# Mutating a helical minibinder against a bacterial cupin

The target is a cupin domain-containing protein from the Streptomycetaceae, and the sequence shown may be just one domain of it.

Target sequence: MHAFSWKHDELVHEPAYNTHARRIFPFPGVEEPFWGGAWVAVDPGETITPHAHDEKEIFFIVTGQGRWRLGDEVREVGYGDTLYMTPFVEHDLTNTGTERLVFVSIWWGGAEAVAKERAQWAERLGVAPEQPEQPEQPEQAEPTEAAAAEGTR

The binding site combines nonpolar spots on the target (A16 and Y17, A52 and F88, A111) with charged ones, including acidic E112 and basic R23, K116 and R118. A 67-residue minibinder meets this surface with its first two helices and the loop between them.

Starting binder: SEEARRLRITAQSLYRKLARPEEFGVTPARVERIRAAARDIIREAEPYAAGNAELREIIRELREVLR

Predicted structure:
């Protein structure tokens, strides 16, 4: 059985993002998937550093309330909202409440995920991972944590 | 072009993580994946670099950090 609970004092400060976070992986002995994820907290009045990236990304708002910007669009968000971060569109999230704004971020796709998948397939099949052509693709698993976007970590 | 903008955004992200891995929580195992992704982006950028100075600059920096 592999589990953990996030706790406010166990989140790590990530100054580049202006957040505190804990990554979902690794679990001992578990192969990482082709997607990444983290529990993320934004302190009251703070804003996640505005950024864009090539990964697809979803935020699941767990507690608190905020103002979400995606490009020129702005929306108030809170508990239970699911936010899709369109790739290559600049986004940020401001904590408009008085308690920490906490969400789970999941990201996948992008250049880092492709490189990880290619390397895992090369190791499995004994083929050099740095070849310019992509191998013929198997049924796609979700992107791994290696596809972490700048804005989520 | 839109393709050049997307490649610039991706290249800038990879560059920052390779240049200052501690600031982005980048582990040693992840560094090798980011380096591989950077090589892919450099190759994909080749057709667009002649027409975009910002893309040429970030690709130059990305090559330098990979040395």
């Amino acid at each position: 059985m592999h589990a953990f609970s996030w706790k406010h004092d166990e989140l790590v400060h990530e100054p580049a993002y202006n957040t505190h976070a804990r990554r979902i992986f690794p679990f001992p002995g578990v192969e990482e998937p082709f997607w990444g994820g983290a529990w993320v907290a934004v302190d009251p009045g703070e804003t996640i550093t505005p950024h864009a990236h090539d990964e697809k990304e979803i935020f699941f708002i767990v507690t608190g309330q905020g103002r979400w910007r995606l490009g020129d669009e702005v929306r108030e968000v809170g508990y239970g909202d699911t936010l899709y971060m369109t790739p290559f569109v600049e986004h940020d999230l401001t904590n408009t409440g008085t308690e920490r704004l906490v969400f789970v971020s999941i990201w996948w796709g992008g250049a880092e995920a492709v490189a990880k998948e290619r390397a895992q397939w090369a190791e499995r099949l004994g083929v050099a991972p740095e070849q310019p052509e992509q191998p013929e693709q198997p049924e796609q698993a979700e992107p791994t944590e290696a596809a972490a976007a700048e804005g989520t970590r | 072009s839109e393709e050049a903008r997307r490649l610039r955004i991706t290249a800038q992200s990879l560059y920052r993580k390779l240049a200052r891995p501690e600031e982005f929580g980048v582990t040693p195992a992840r560094v090798e994946r980011i380096r591989a992704a950077a090589r892919d982006i450099i190759r994909e950028a080749e057709p667009y670099a002649a027409g975009n100075a910002e893309l040429r600059e970030i690709i130059r920096e990305l090559r330098e950090v990979l040395r």

Every structure here is a model, and every effect on binding comes from a computed interface score, with no experiment behind it. Mutations are always in the binder, and each mutant is compared with the parent sequence, the best design up to that point.

## I9→L

In helix 1, I9 rests against the target's A52 and F88. Can its isomer leucine do the same job? The swap is predicted to be harmful. L9 keeps F88 but loses A52, and the binder shifts, bringing its D40 against target P132. Isoleucine's branching near the backbone probably fits this spot better.

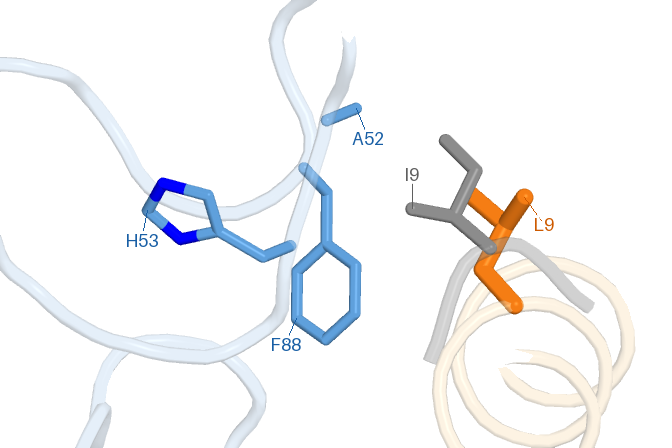
I9→L beside target A52, H53 and F88, with the old side chain gray, the new one orange and target residues blue. Only one of the repeated predictions is pictured each time, with dashes for its possible hydrogen bonds; a bond that most other predictions lack is treated as absent in the text.

## K17→M

K17, also in helix 1, only grazes the target's Y17 and E112. What happens with uncharged methionine? The mutant is far inferior by the score, and the model finds no convincing way to dock it. Lysine's charge may matter near this acidic part of the target, even without close contact.

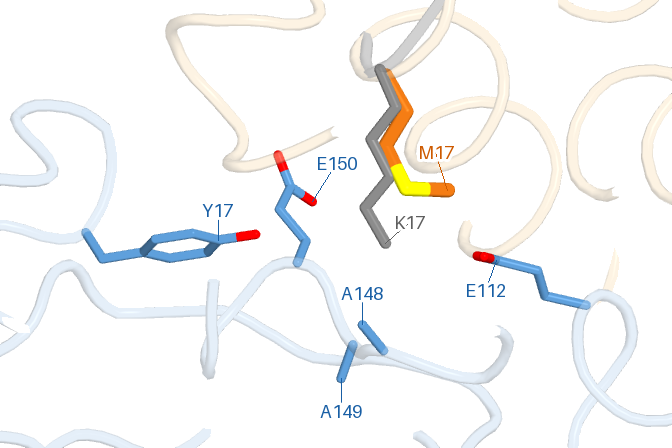
K17→M laid onto the parent pose, with target Y17, E112 and A148 to E150.

## R33→W

R33 in helix 2 lies against the target's K116, putting two positive charges close together. How does tryptophan compare? It is predicted to be harmless, with no clear gain. W33 still meets K116. In the shifted pose, binder K17 gains a salt bridge to target E55, while binder R30 loses its packing against target E112. The gains and losses may cancel.

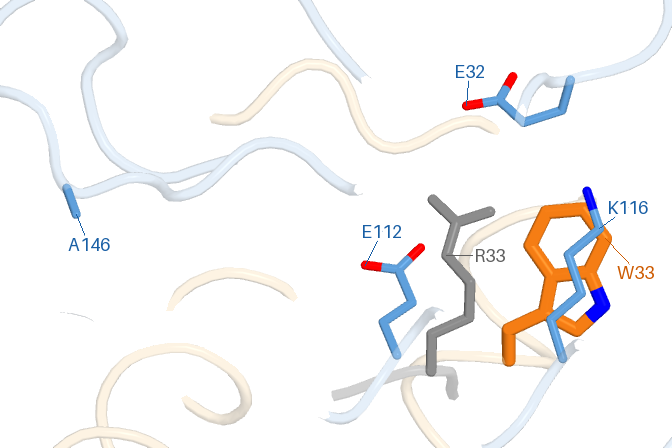
R33→W near target E32, E112, K116 and A146.

## K17→W

What does a large aromatic ring make of K17's light contact with target Y17 and E112? This mutation is predicted to be very harmful, leaving no reliable pose. Both a flexible and a bulky neutral replacement fare badly, which points to the lost charge as a likely cause.

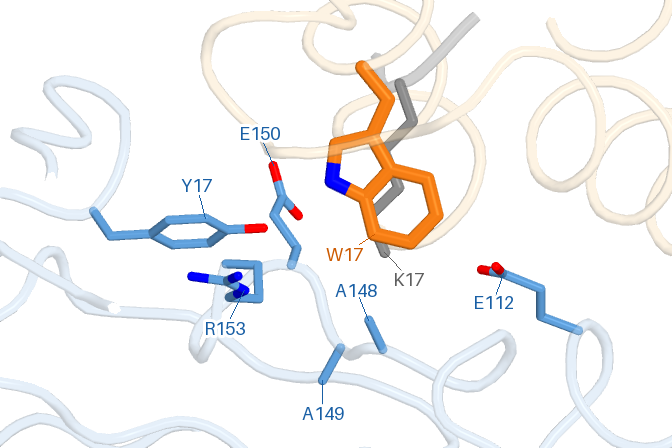
K17→W laid onto the parent pose, with target Y17, E112, A148 to E150 and R153.

## D40→E

D40 in helix 2 forms a salt bridge with the target's R118. Does it matter if the acid is one carbon longer? By the score, glutamate is inferior. The pose moves and E40 hardly reaches R118, suggesting that the bridge depends on side-chain length as well as charge.

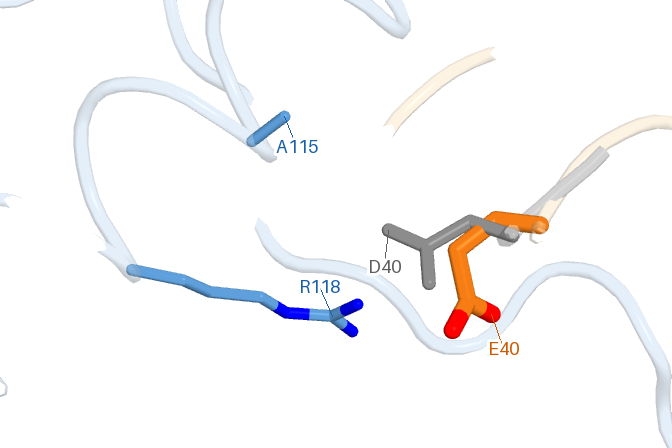
D40→E with target A115 and R118.

## R6→D/E23→D/I34→F

R6 in helix 1 leans on target F88, the loop's E23 brushes target A16, and I34 in helix 2 sits against target E112. What do two aspartates and a phenylalanine bring? Together they are predicted to be strongly harmful.

All three positions keep their partners, and F34 also reaches target E150. But the binder moves, losing the hydrogen bond from its R5 to the target's F88 backbone and the salt bridge from its R30 to target E112. Those losses may explain the drop, though no single mutation can be blamed.

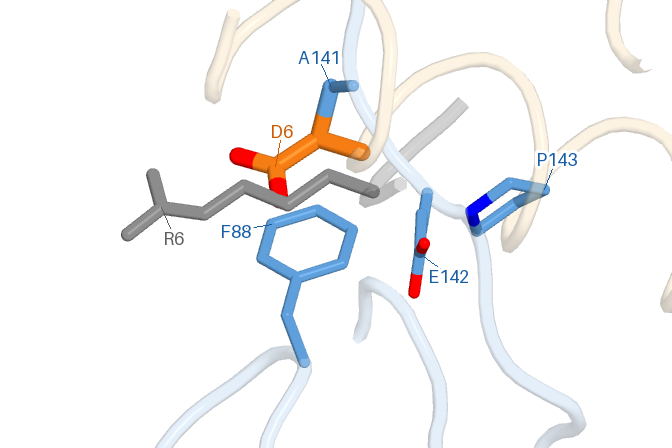
R6→D with target F88, A141, E142 and P143.

## R6→Y/R30→I/D40→W

R6 contacts target F88, while in helix 2, R30 and D40 form salt bridges to target E112 and R118. Can largely nonpolar side chains stand in for all three? The score rates this mutant as far inferior. Y6 stays on F88, I30 only skims E112 and the target's tail, and W40 settles against target A111 and V114. The new packing apparently cannot repay two lost salt bridges.

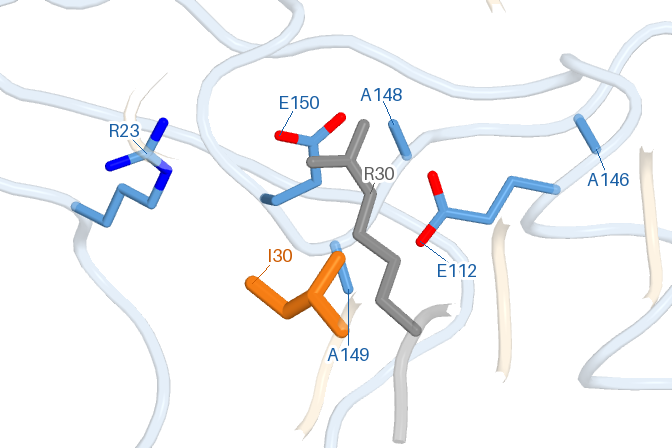
R30→I among target R23, E112, A146 and A148 to E150.

## R6→L/R33→Y/I34→V

These three binder residues touch the target's F88, K116 and E112, respectively. What follows from replacing both arginines and trimming the isoleucine? The combination is predicted to be harmless, about level with the parent sequence.

L6 and V34 keep their partners, and Y33 spreads across target A115, K116 and A119. As the pose adjusts, binder K17 forms salt bridges with target E55 and E112. Neither arginine seems essential in this combination, yet the extra contacts bring no net gain.

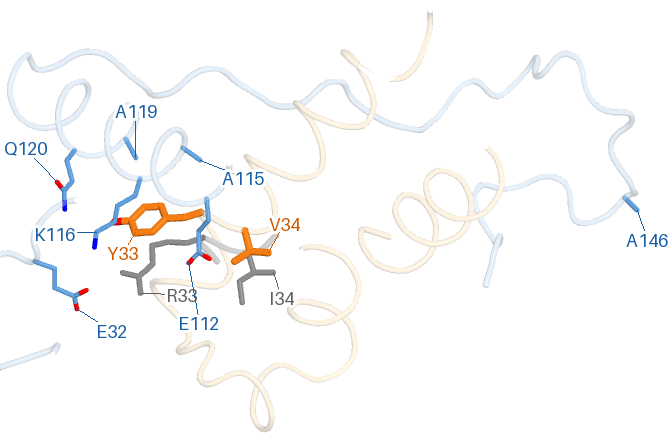
R33→Y/I34→V with nearby target residues including E112, A115, K116 and A119.

## R30→E/I34→L/A37→Q

Along helix 2, R30 and I34 engage target E112, and A37 sits against target A111. How does this face respond to a charge reversal, an isomer and a longer side chain? The predicted effect is severely harmful, with no dependable pose. E30 could repel E112 and Q37 could crowd A111, but their effects cannot be separated.

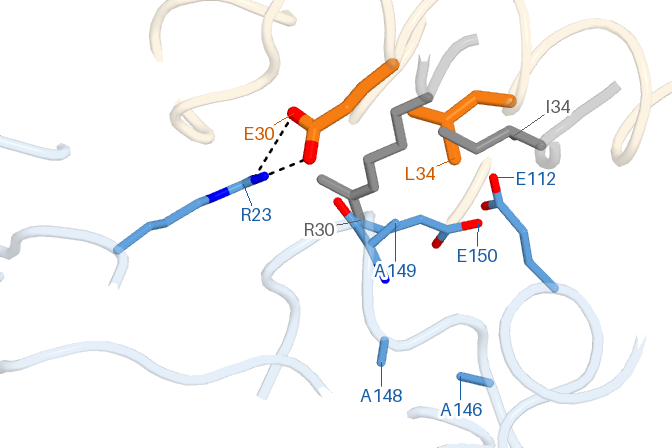
R30→E/I34→L near target R23, E112, A146 and A148 to E150.

## R5→K/R6→Y/F24→Q

R5 hydrogen-bonds to the backbone of target F88, and R6 touches the same residue. In the loop, F24 lies on target A16 and Y17, its backbone bonding to target R23. What if both regions change at once? The result is much inferior by the score, and its placement is uncertain. Losing the F24 ring or R5's hydrogen-bonding geometry are both plausible causes.

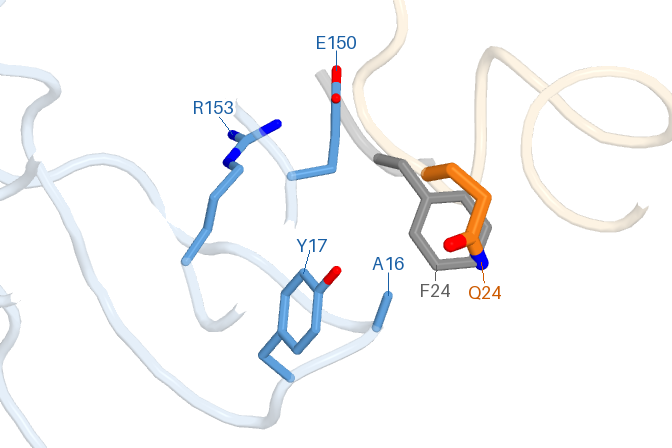
F24→Q with target A16, Y17, E150 and R153.

## R16→N

R16 in helix 1 packs and forms a salt bridge with E150, in the target's tail. What does short, neutral asparagine do here? It is predicted to be helpful, and this mutant becomes the parent sequence. The pose shifts, and N16 has no lasting contact with the target. The contacts do not explain the gain, but the E150 bridge appears dispensable.

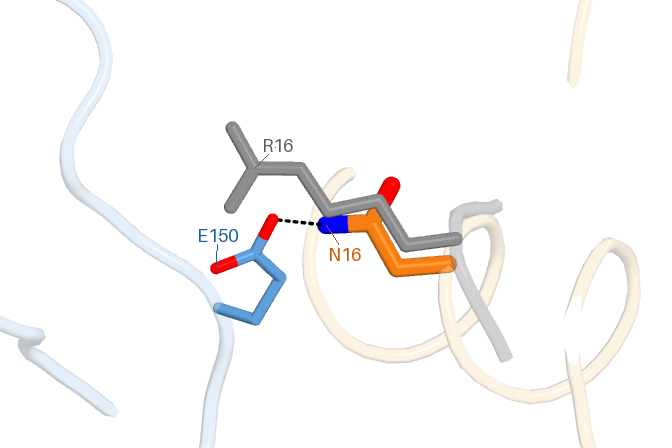
R16→N and target E150.

## N16→H/R30→Q/E54→H

Neither N16 nor helix 3's E54 holds a steady target contact, whereas R30 pairs with target E112, close to target R23. How do two histidines and a glutamine fare? They are inferior by the score. None of the three makes steady contact, although binder K17 picks up a bridge to E112. Losing the R30 bridge is the likeliest cost, but it is not tested alone.

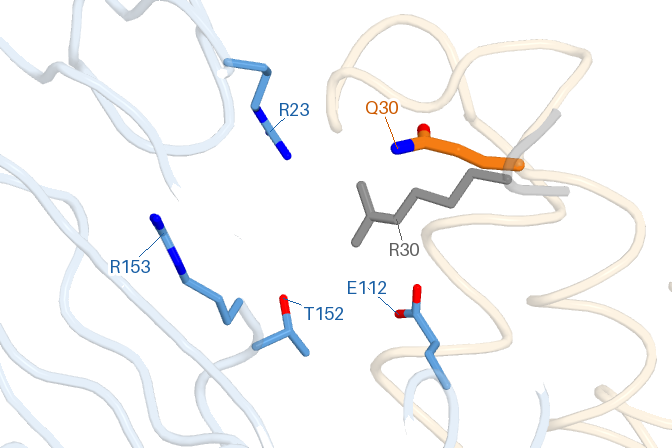
R30→Q near target R23, E112, T152 and R153.

## R20→K

R20 sits in the binder's loop without a regular partner on the target. Does the kind of positive side chain matter? Lysine is predicted to be harmless, and the parent sequence stays. The pose shifts but K20 finds no partner either, as fits a conservative change away from the main contacts.

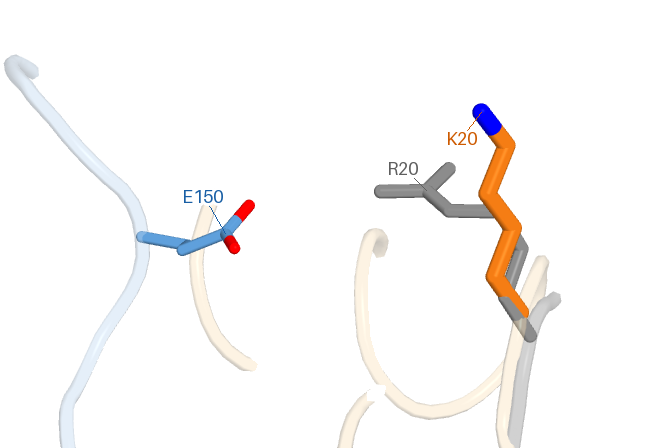
R20→K with target E150.

## E2→M

E2, at the start of helix 1, makes no persistent contact with the target. What does methionine change? The score is essentially unmoved. M2 brushes target E139 and E142. Elsewhere, binder D40 and R43 gain contacts with target P132 and Q131, while binder I9 loses target A52, perhaps an even trade.

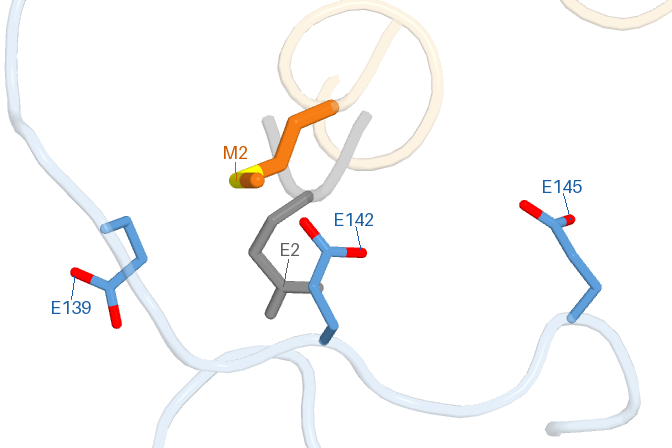
E2→M near target E139, E142 and E145.

## R5→K/F24→N/G25→F

R5 bonds to the target's F88 backbone, F24 covers target A16 and Y17, and G25 lightly touches target E14 and R23. Can the loop's aromatic ring move along one place while R5 becomes lysine? This set is predicted to be highly harmful.

K5 and N24 lose steady contact, and F25 only grazes R23. Binder I9 also slips off target A52, and a backbone hydrogen bond between binder E23 and target A16 disappears. Both mutants that alter R5 and F24 suffer badly, so at least one of the pair probably matters.

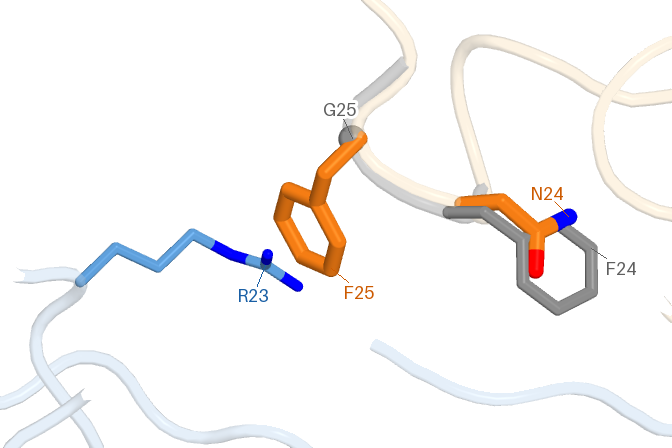
F24→N/G25→F near target R23, with the old binder laid onto the new pose.

## D40→Y

What if D40, the salt-bridge partner of target R118, becomes tyrosine? The mutant is greatly inferior by the score and has no trustworthy docked structure. Tyrosine removes the charge and adds bulk. Taken with the glutamate and tryptophan mutants, this suggests that the position needs a short acid.

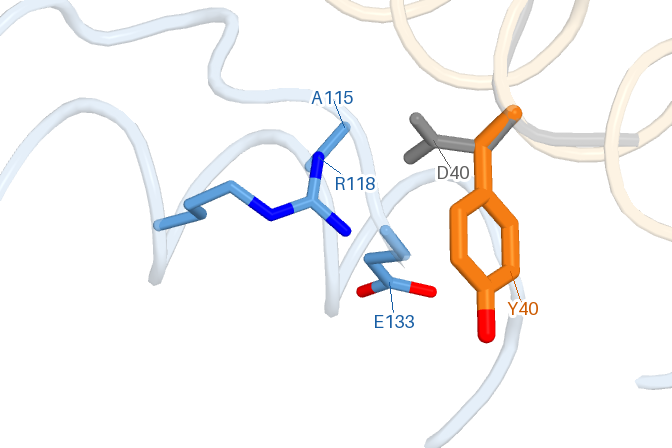
D40→Y laid onto the parent pose, with target A115, R118 and E133.

## E3→D/R33→A/R43→H

E3 in helix 1 has no steady target contact. In the current parent sequence, R33 bridges to target E32 but lies against target K116, and helix 2's R43 touches target P132 near target R118. What comes of shortening the acid and replacing both arginines? The trio is predicted to be helpful and is carried forward.

D3 remains free, A33 touches K116, and H43 meets target Q134. Binder K17 gains a bridge to target E112, though binder E23 loses its backbone bond to target A16 and binder R30 packs less against E112. Relieving two like-charge pairings may drive the gain. Still, removing R33 brought no benefit in earlier mutants, and no one mutation can take the credit.

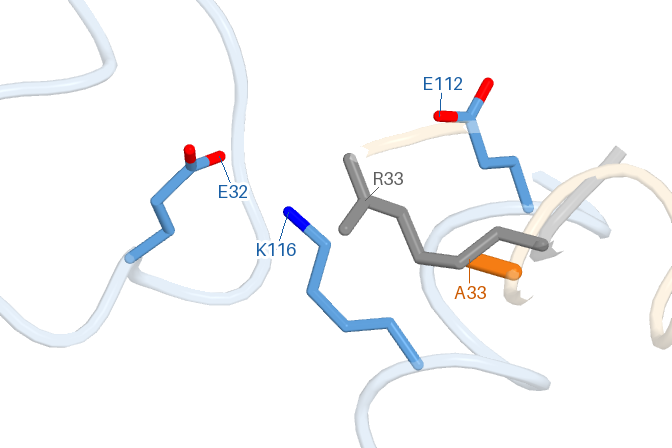
R33→A with target E32, E112 and K116.

## The resulting design

The best design overall carries E3→D/R16→N/R33→A/R43→H. It is superior to the starting binder by the score, and its interface is modelled with confidence.

Final binder: SEDARRLRITAQSLYNKLARPEEFGVTPARVEAIRAAARDIIHEAEPYAAGNAELREIIRELREVLR

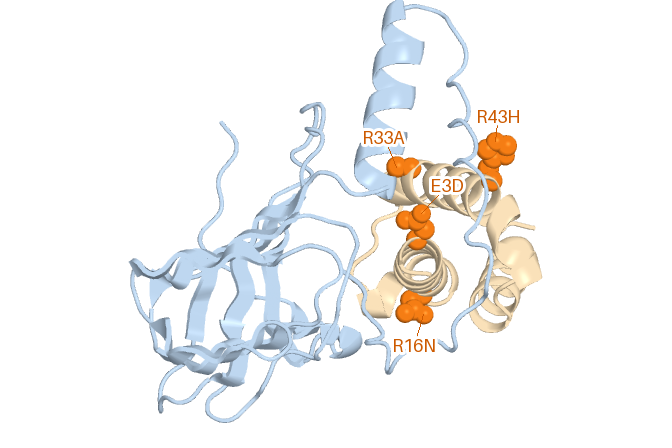
The final complex, with the target pale blue, the binder pale orange and side chains that differ from the start as orange spheres.

## What this target wants

The predictions favor well-placed charges: a short acid at binder position 40 for target R118, and lysine at 17 for target E55 and E112. Arginine at 30 also pairs with E112, although its importance is inferred only from combined mutations.

For packing, they favor isoleucine at 9 against target A52 and F88. R5 at the target's F88 backbone and F24 on target A16 and Y17 look worth keeping, though they only ever change together. Binder I34, A37 and I41 cover target E112 and A111, and in the final model the end of helix 2 lies along target Q134 to P138.

Positions 2, 20 and 33 tolerate change, and asparagine is predicted to beat arginine at 16. The models argue against neutral, nonpolar residues at 17, longer side chains at 40, and trading the E112 and R118 salt bridges for bulk. More tentatively, they favor keeping binder arginines away from the target's K116 and R118.